Biochemist: The target is the CHRD domain of Drosophila Sog: QTELFSSLLEAPLPDGKTDPQLAGAGGTAIVSTSSGAASSMHLTLVFNGVFGAEEYADAALSVKIELAERKEVIFDEIPRVRKPSAEINVLELSSPISIQNLRLMSRGKLLLTVESKKYPHLRIQGHIVTRAS

The starting minibinder is: MSRRERRPGLTDREWRLLIELIDDLEERIPDRIARNPGYTEERFRRNMEKLLELSIDEYRRESR

Predicted structure:
Amino acid sequence: QTELFSSLLEAPLPDGKTDPQLAGAGGTAIVSTSSGAASSMHLTLVFNGVFGAEEYADAALSVKIELAERKEVIFDEIPRVRKPSAEINVLELSSPISIQNLRLMSRGKLLLTVESKKYPHLRIQGHIVTRAS
Amino acid sequence: MSRRERRPGLTDREWRLLIELIDDLEERIPDRIARNPGYTEERFRRNMEKLLELSIDEYRRESR
């Protein structure tokens, strides 16, 4: 059974200061889930980030899904990242997901974060939600 | 609903889910832009168009 979720990602605001490189950072994601004997998800994100050129290198970004209330990381994977044009950045990921984590997603309890492995403060994040919540 | 035309390569259920997702995003984007005006409506729409293109292409590959 297919379900669709979305996330509107933004850069976390700096502590009392505005970083001009954070202007315009963010993205929109679709998460498609399939439930059954083996549950899976597919994530597609189009984004603009605080990231420099090295973050588009292989394995330089991570996709994390966290329990929003506790900041507990429940999913941490390396996505495929592409830059088809100067203004378009694409991130894709397919992975199994537990039924427990699907239930948390359906209740709006999960936060999607994309961050640089080398510079973790360079990140964008947003809640994963669906209209049914 | 701003989009009622059926997208090629999607089932009726998948199409309805996508329309509902688009409506939800459009309802939420004004607050997002208000928090960070550098993320403009134009950027959101460009990202959305590419996102939808990629999602339809992924479905076509999996259906074959």

Where do they meet?

Structural biologist: Two binder helices lie across the target's strands. Helix 1 covers target Leu4 and Leu8 and pairs charges with Glu3, Glu10 and Arg131; helix 2 covers target Thr44, Val46 and Ile88. All structures and outcomes here are computed predictions, untested by experiment.

Biochemist: Does L21A+R32M leave binding intact?

Structural biologist: Yes, and predicted binding improves, making this the current lead. In helix 1, Ala21 keeps only target Ile30 of leucine's partners. Binder Met32 trades arginine's backbone hydrogen bonds and salt bridge to target Glu10 for packing against Leu8 and Glu10. Nonpolar cover may suit Leu8, but neither mutation can be credited separately.

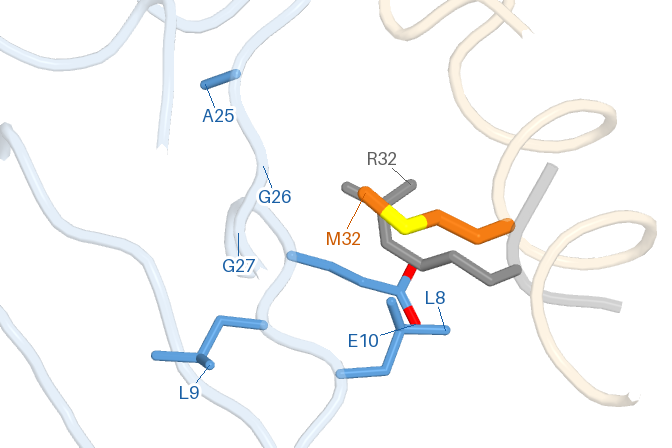
R32M near target Leu8 and Glu10, with the old side chain gray, the new orange and target residues blue. Here and below, any dashes link polar atoms that lie close in one sampled model; the text goes by what most predictions agree on, which may be fewer bonds.

Biochemist: Tighter or looser after R43K?

Structural biologist: Neither, really, in the prediction, so the lead stays. On helix 2, lysine keeps arginine's positive charge, its hydrogen bond to the target's Gly24 backbone and its contact with Asn48.

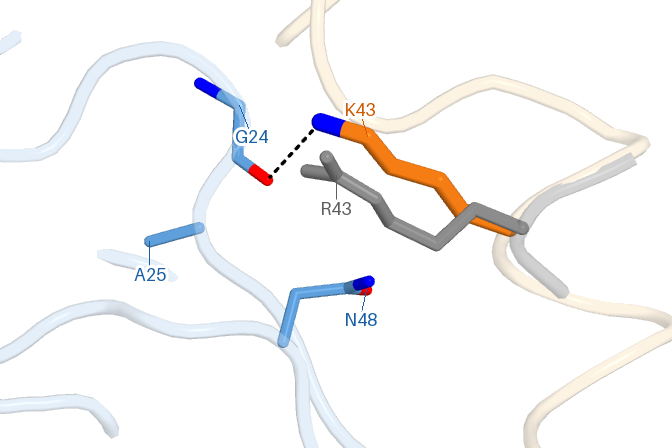
R43K near target Gly24, Ala25 and Asn48.

Biochemist: Would I29A+R43K+M48L outcompete the current lead?

Structural biologist: Yes, it is predicted to, and becomes the lead. The three positions largely withdraw from target Leu8, Gly24 and Asn48, and Thr28, respectively. Meanwhile, binder Phe44 reaches target Leu8, and binder Asn36 hydrogen-bonds to target Glu10. Trimming side chains may let their neighbours settle better.

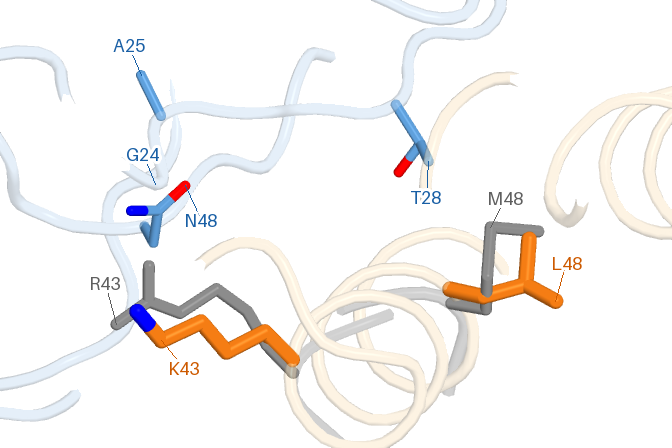
R43K+M48L near target Gly24, Thr28 and Asn48.

Biochemist: Is Y59L predicted to be an improvement?

Structural biologist: Yes, and it is carried forward. Leucine, late in helix 2, touches target Leu4 as tyrosine does, while binder Glu62 gains a hydrogen bond to target Ser32. The smaller hydrophobic side chain may help seat this end.

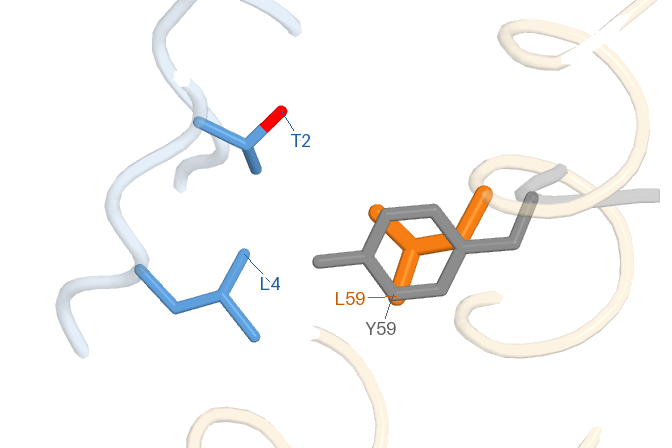
Y59L near target Thr2 and Leu4.

Biochemist: How would binding shift with E14K+E27D?

Structural biologist: No shift is expected, and the lead stays. Binder position 14 goes from grazing target Leu4 to touching Thr2, while binder Asp27 preserves the salt bridge to target Arg131.

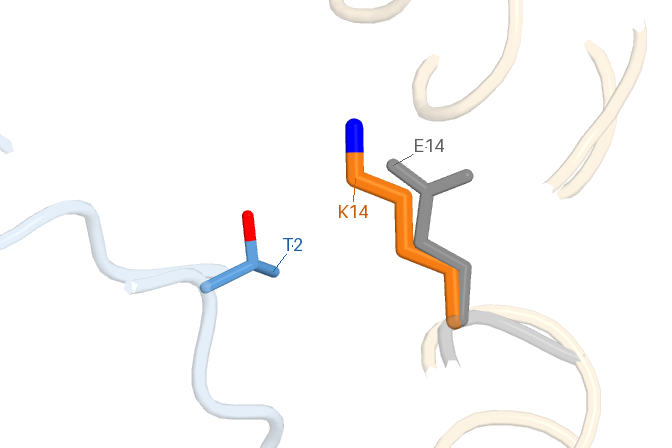
E14K near target Thr2.

Biochemist: Is L18E+L54M going to bind worse?

Structural biologist: Yes, predicted binding is worse, so it is dropped. Binder Glu18 loses leucine's contact with target Leu4, and binder Arg13 releases the target's first residues. Binder Met54 keeps target Thr44 and Val90 and adds Glu92. Putting charge beside a hydrophobic patch is a plausible cause, though not isolated.

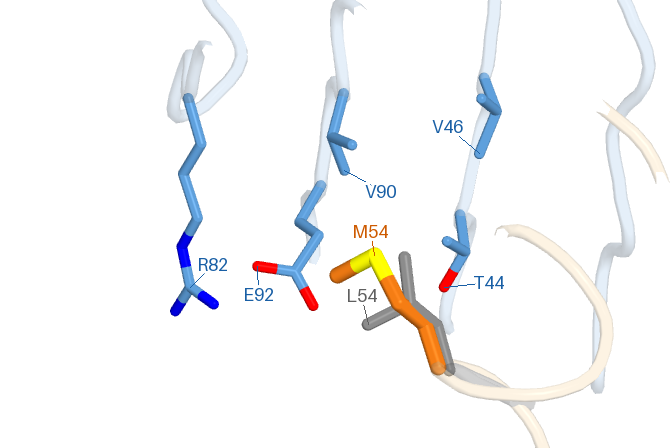
L54M near target Thr44, Val90 and Glu92.

Biochemist: Does S55V+E58F leave binding intact?

Structural biologist: Yes, essentially untouched in the prediction; the lead stays. In helix 2, Val55 rests against target Ile30 and Thr44, where serine only grazes Ile30, and binder Phe58 adds target Ser32 to His42. Binder Leu59 and Glu62 lose their contacts, perhaps cancelling the gain.

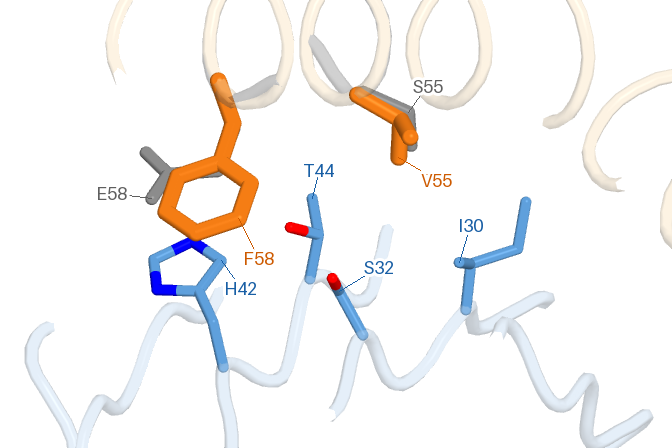
S55V+E58F near target Ile30, Ser32, His42 and Thr44.

Biochemist: Tighter or looser after K50L+E62H?

Structural biologist: Neither, as modelled, so neither is kept. Binder Leu50 retains target Val46 but loses Ile88, and binder His62 gives up the hydrogen bond to target Ser32. Those contacts appear dispensable, or offset elsewhere.

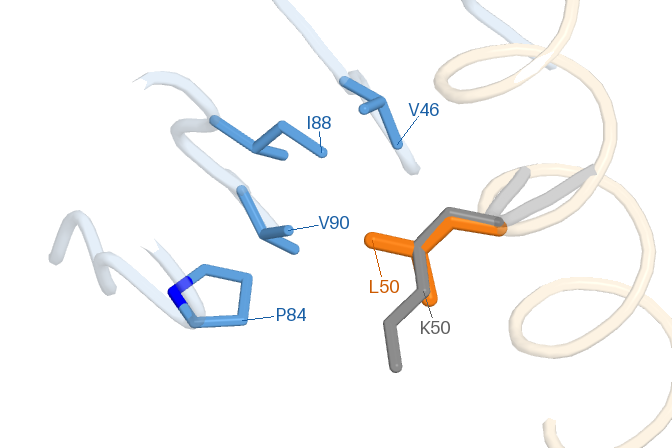
K50L near target Val46 and Ile88.

Biochemist: Would K43R+E58Y outcompete the current lead?

Structural biologist: No, it is predicted to lose badly. In the lead, these positions touch target Asn48 and His42, but the variant cannot be placed reliably, so contacts offer no explanation. Earlier leads accommodate Arg43, which casts suspicion on the bulky tyrosine or the combination.

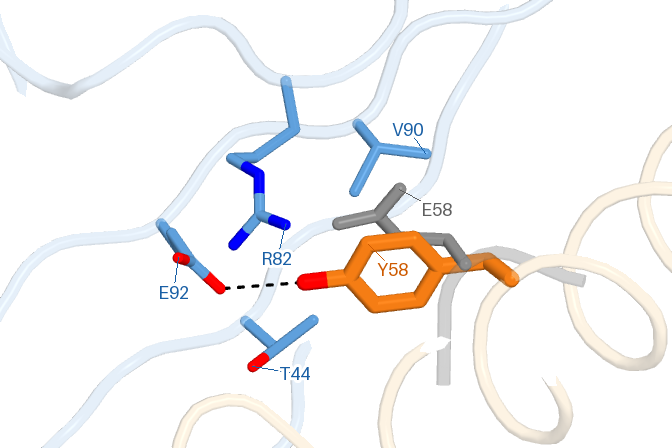
E58Y, with the earlier binder superimposed, near target Thr44, Arg82, Val90 and Glu92.

Biochemist: Is R28L+E62Q a predicted improvement?

Structural biologist: No, roughly equal, and the lead stays. Binder Leu28 still covers target Leu8 but cannot make arginine's hydrogen bond to Ser6. Binder Gln62 keeps the bond to target Ser32, which apparently needs no charge.

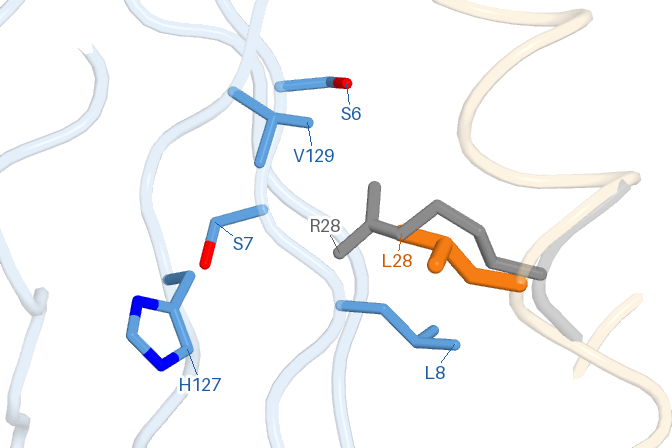
R28L near target Ser6 and Leu8.

Biochemist: How would binding shift with R13E+N47Q+E62H?

Structural biologist: Probably not at all, by prediction, so the lead stands. Binder Glu13 loses arginine's contacts, including the salt bridge to target Glu3, and binder His62 leaves target Ser32. The longer binder Gln47 adds hydrogen bonds to the target backbone at Gly26 and Thr28, possibly compensating.

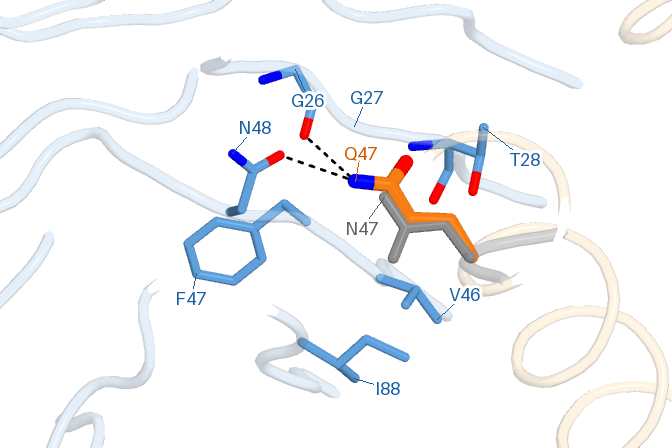
N47Q near target Gly26, Thr28, Val46 and Asn48.

Biochemist: Is E27D alone going to bind worse?

Structural biologist: No, about equally in the model, and it is not adopted. The shorter acid still reaches from helix 1 to target Arg131.

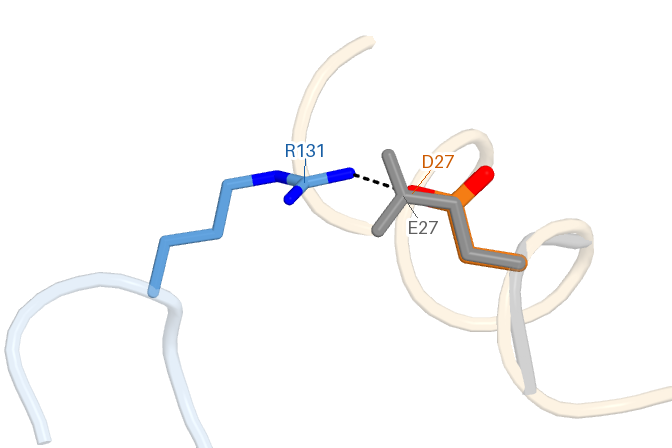
E27D near target Arg131.

Biochemist: Does E27D+E58F leave binding intact?

Structural biologist: No, it severely impairs predicted binding. The binder sits differently: its Asp27 loses target Arg131, and its position 58 moves from target His42 to Pro84. Each mutation is tolerated in another variant, so context seems to matter; the contacts do not show why.

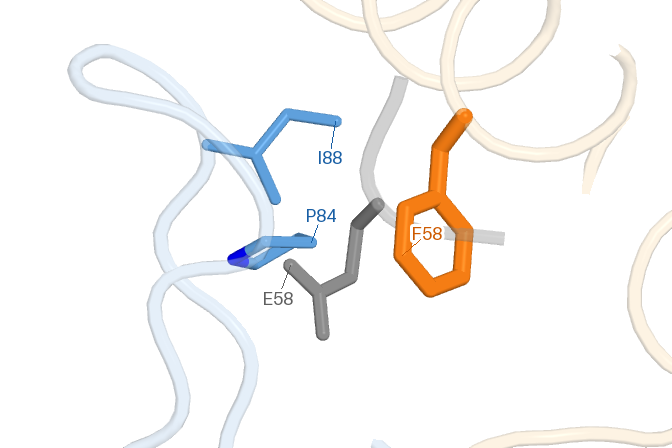
E58F, with the earlier binder superimposed, near target Pro84 and Ile88.

Biochemist: Tighter or looser after M32I+N47D+E58R?

Structural biologist: Neither is predicted, and the lead stays. Binder Ile32 preserves methionine's packing against target Leu8 and Glu10. Binder Asp47 keeps target Val46 but loses Phe47 and Asn48, perhaps balanced by hydrogen bonds from binder Arg58 to target Ser32 and His42.

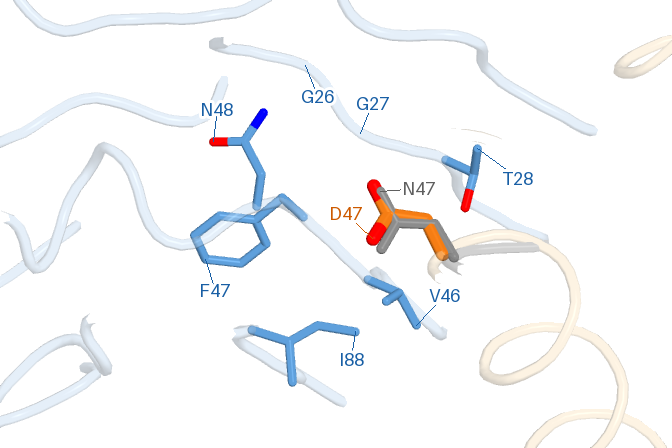
N47D near target Val46, Phe47 and Asn48.

Biochemist: Would L18W+Y39L+N47L outcompete the current lead?

Structural biologist: Plausibly not; predictions have them evenly matched, so the lead stands. Binder Trp18 maintains hydrophobic contact with target Leu4. In the binder's loop, Leu39 keeps only target Gly24 from tyrosine's broad footprint, while binder Leu47 trades a hydrogen bond to target Asn48 for packing against Asn48 and Ile88.

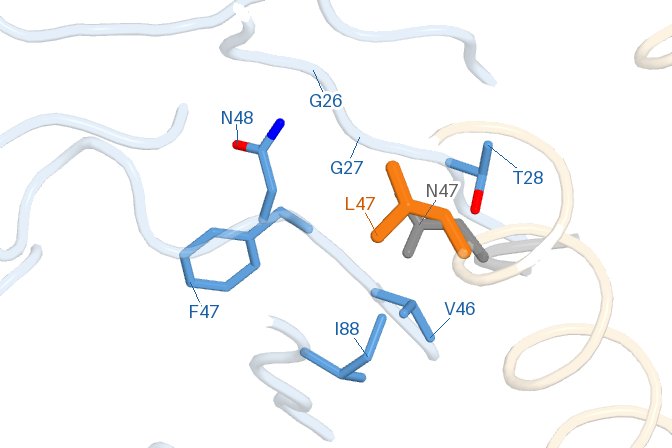
N47L near target Val46, Phe47, Asn48 and Ile88.

Biochemist: Is R46H+E58N predicted to improve on the lead?

Structural biologist: No, roughly equal, and it is set aside. Binder His46 keeps target Ile88 but loses Glu87; binder Asn58 stays against target His42 and adds a hydrogen bond to Ser32. That looks like an even exchange.

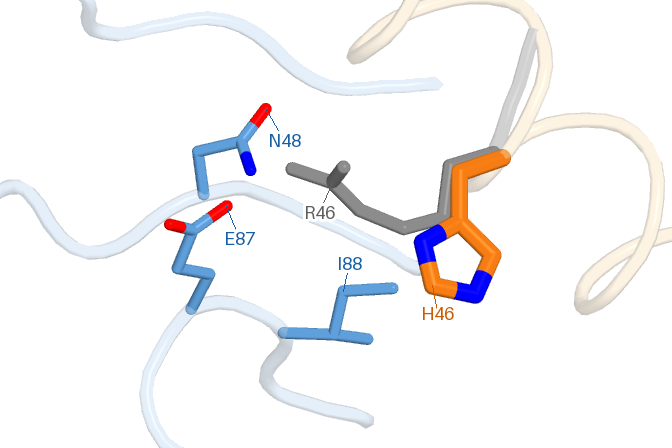
R46H near target Glu87 and Ile88.

Biochemist: How would binding shift with K43D+L51V+E62L?

Structural biologist: It is predicted to weaken sharply, with no dependable placement to inspect. In the lead, Leu51 spans target Thr28, Ala29, Ile30, Thr44 and Val46, a patch valine may underfill. Reversing the charge beside target Asn48 or removing the hydrogen bond to target Ser32 could also contribute.

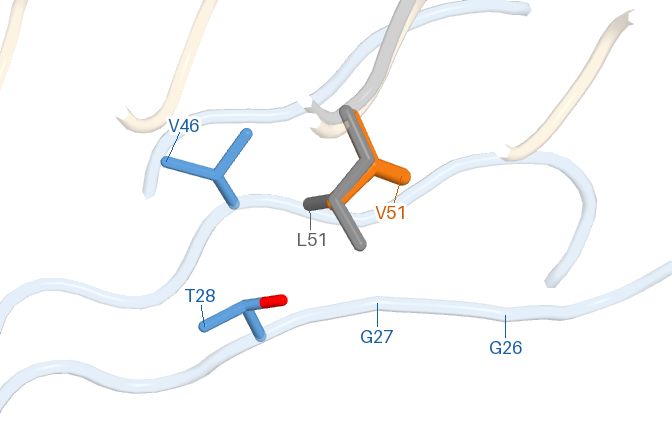
L51V, with the earlier binder superimposed, near target Gly26, Gly27, Thr28 and Val46.

Biochemist: Which design is best overall?

Structural biologist: The one carrying L21A+I29A+R32M+R43K+M48L+Y59L, predicted to be far better than the start, with a confidently modelled interface: MSRRERRPGLTDREWRLLIEAIDDLEERAPDMIARNPGYTEEKFRRNLEKLLELSIDELRRESR

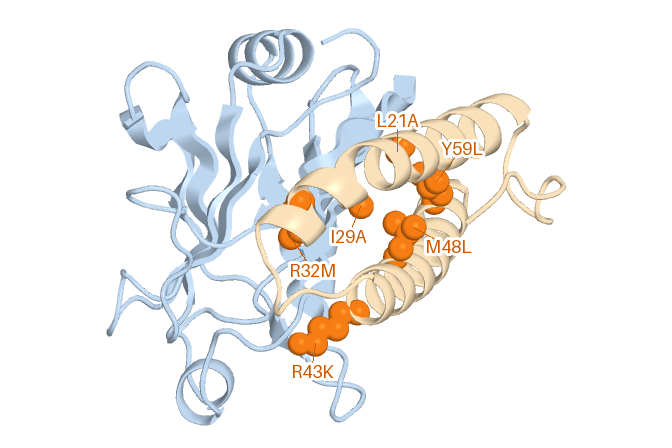
The final complex, target pale blue and binder pale orange, with side chains that differ from the start as orange spheres.

Biochemist: What does this target want from a binder?

Structural biologist: The predictions favor hydrophobic cover for its strands: binder Leu17, Leu18 and Leu59 on target Leu4; binder Leu25, Met32 and Phe44 on target Leu8; and binder Leu51 and Leu54 around target Thr44. In the binder, leucine is preferred to tyrosine at 59, and alanines at 21 and 29 belong to favorable combinations.

Polar contacts are more forgiving. Either acid at binder position 27 can pair with target Arg131, and binder positions 47 and 62 accept varied side chains. Polar residues look safer at binder position 58, since aromatics there appear in two large losses and one neutral variant. The predictions also caution against an acid at binder position 18 or 43 and against shrinking Leu51, though each of those changes comes with other mutations.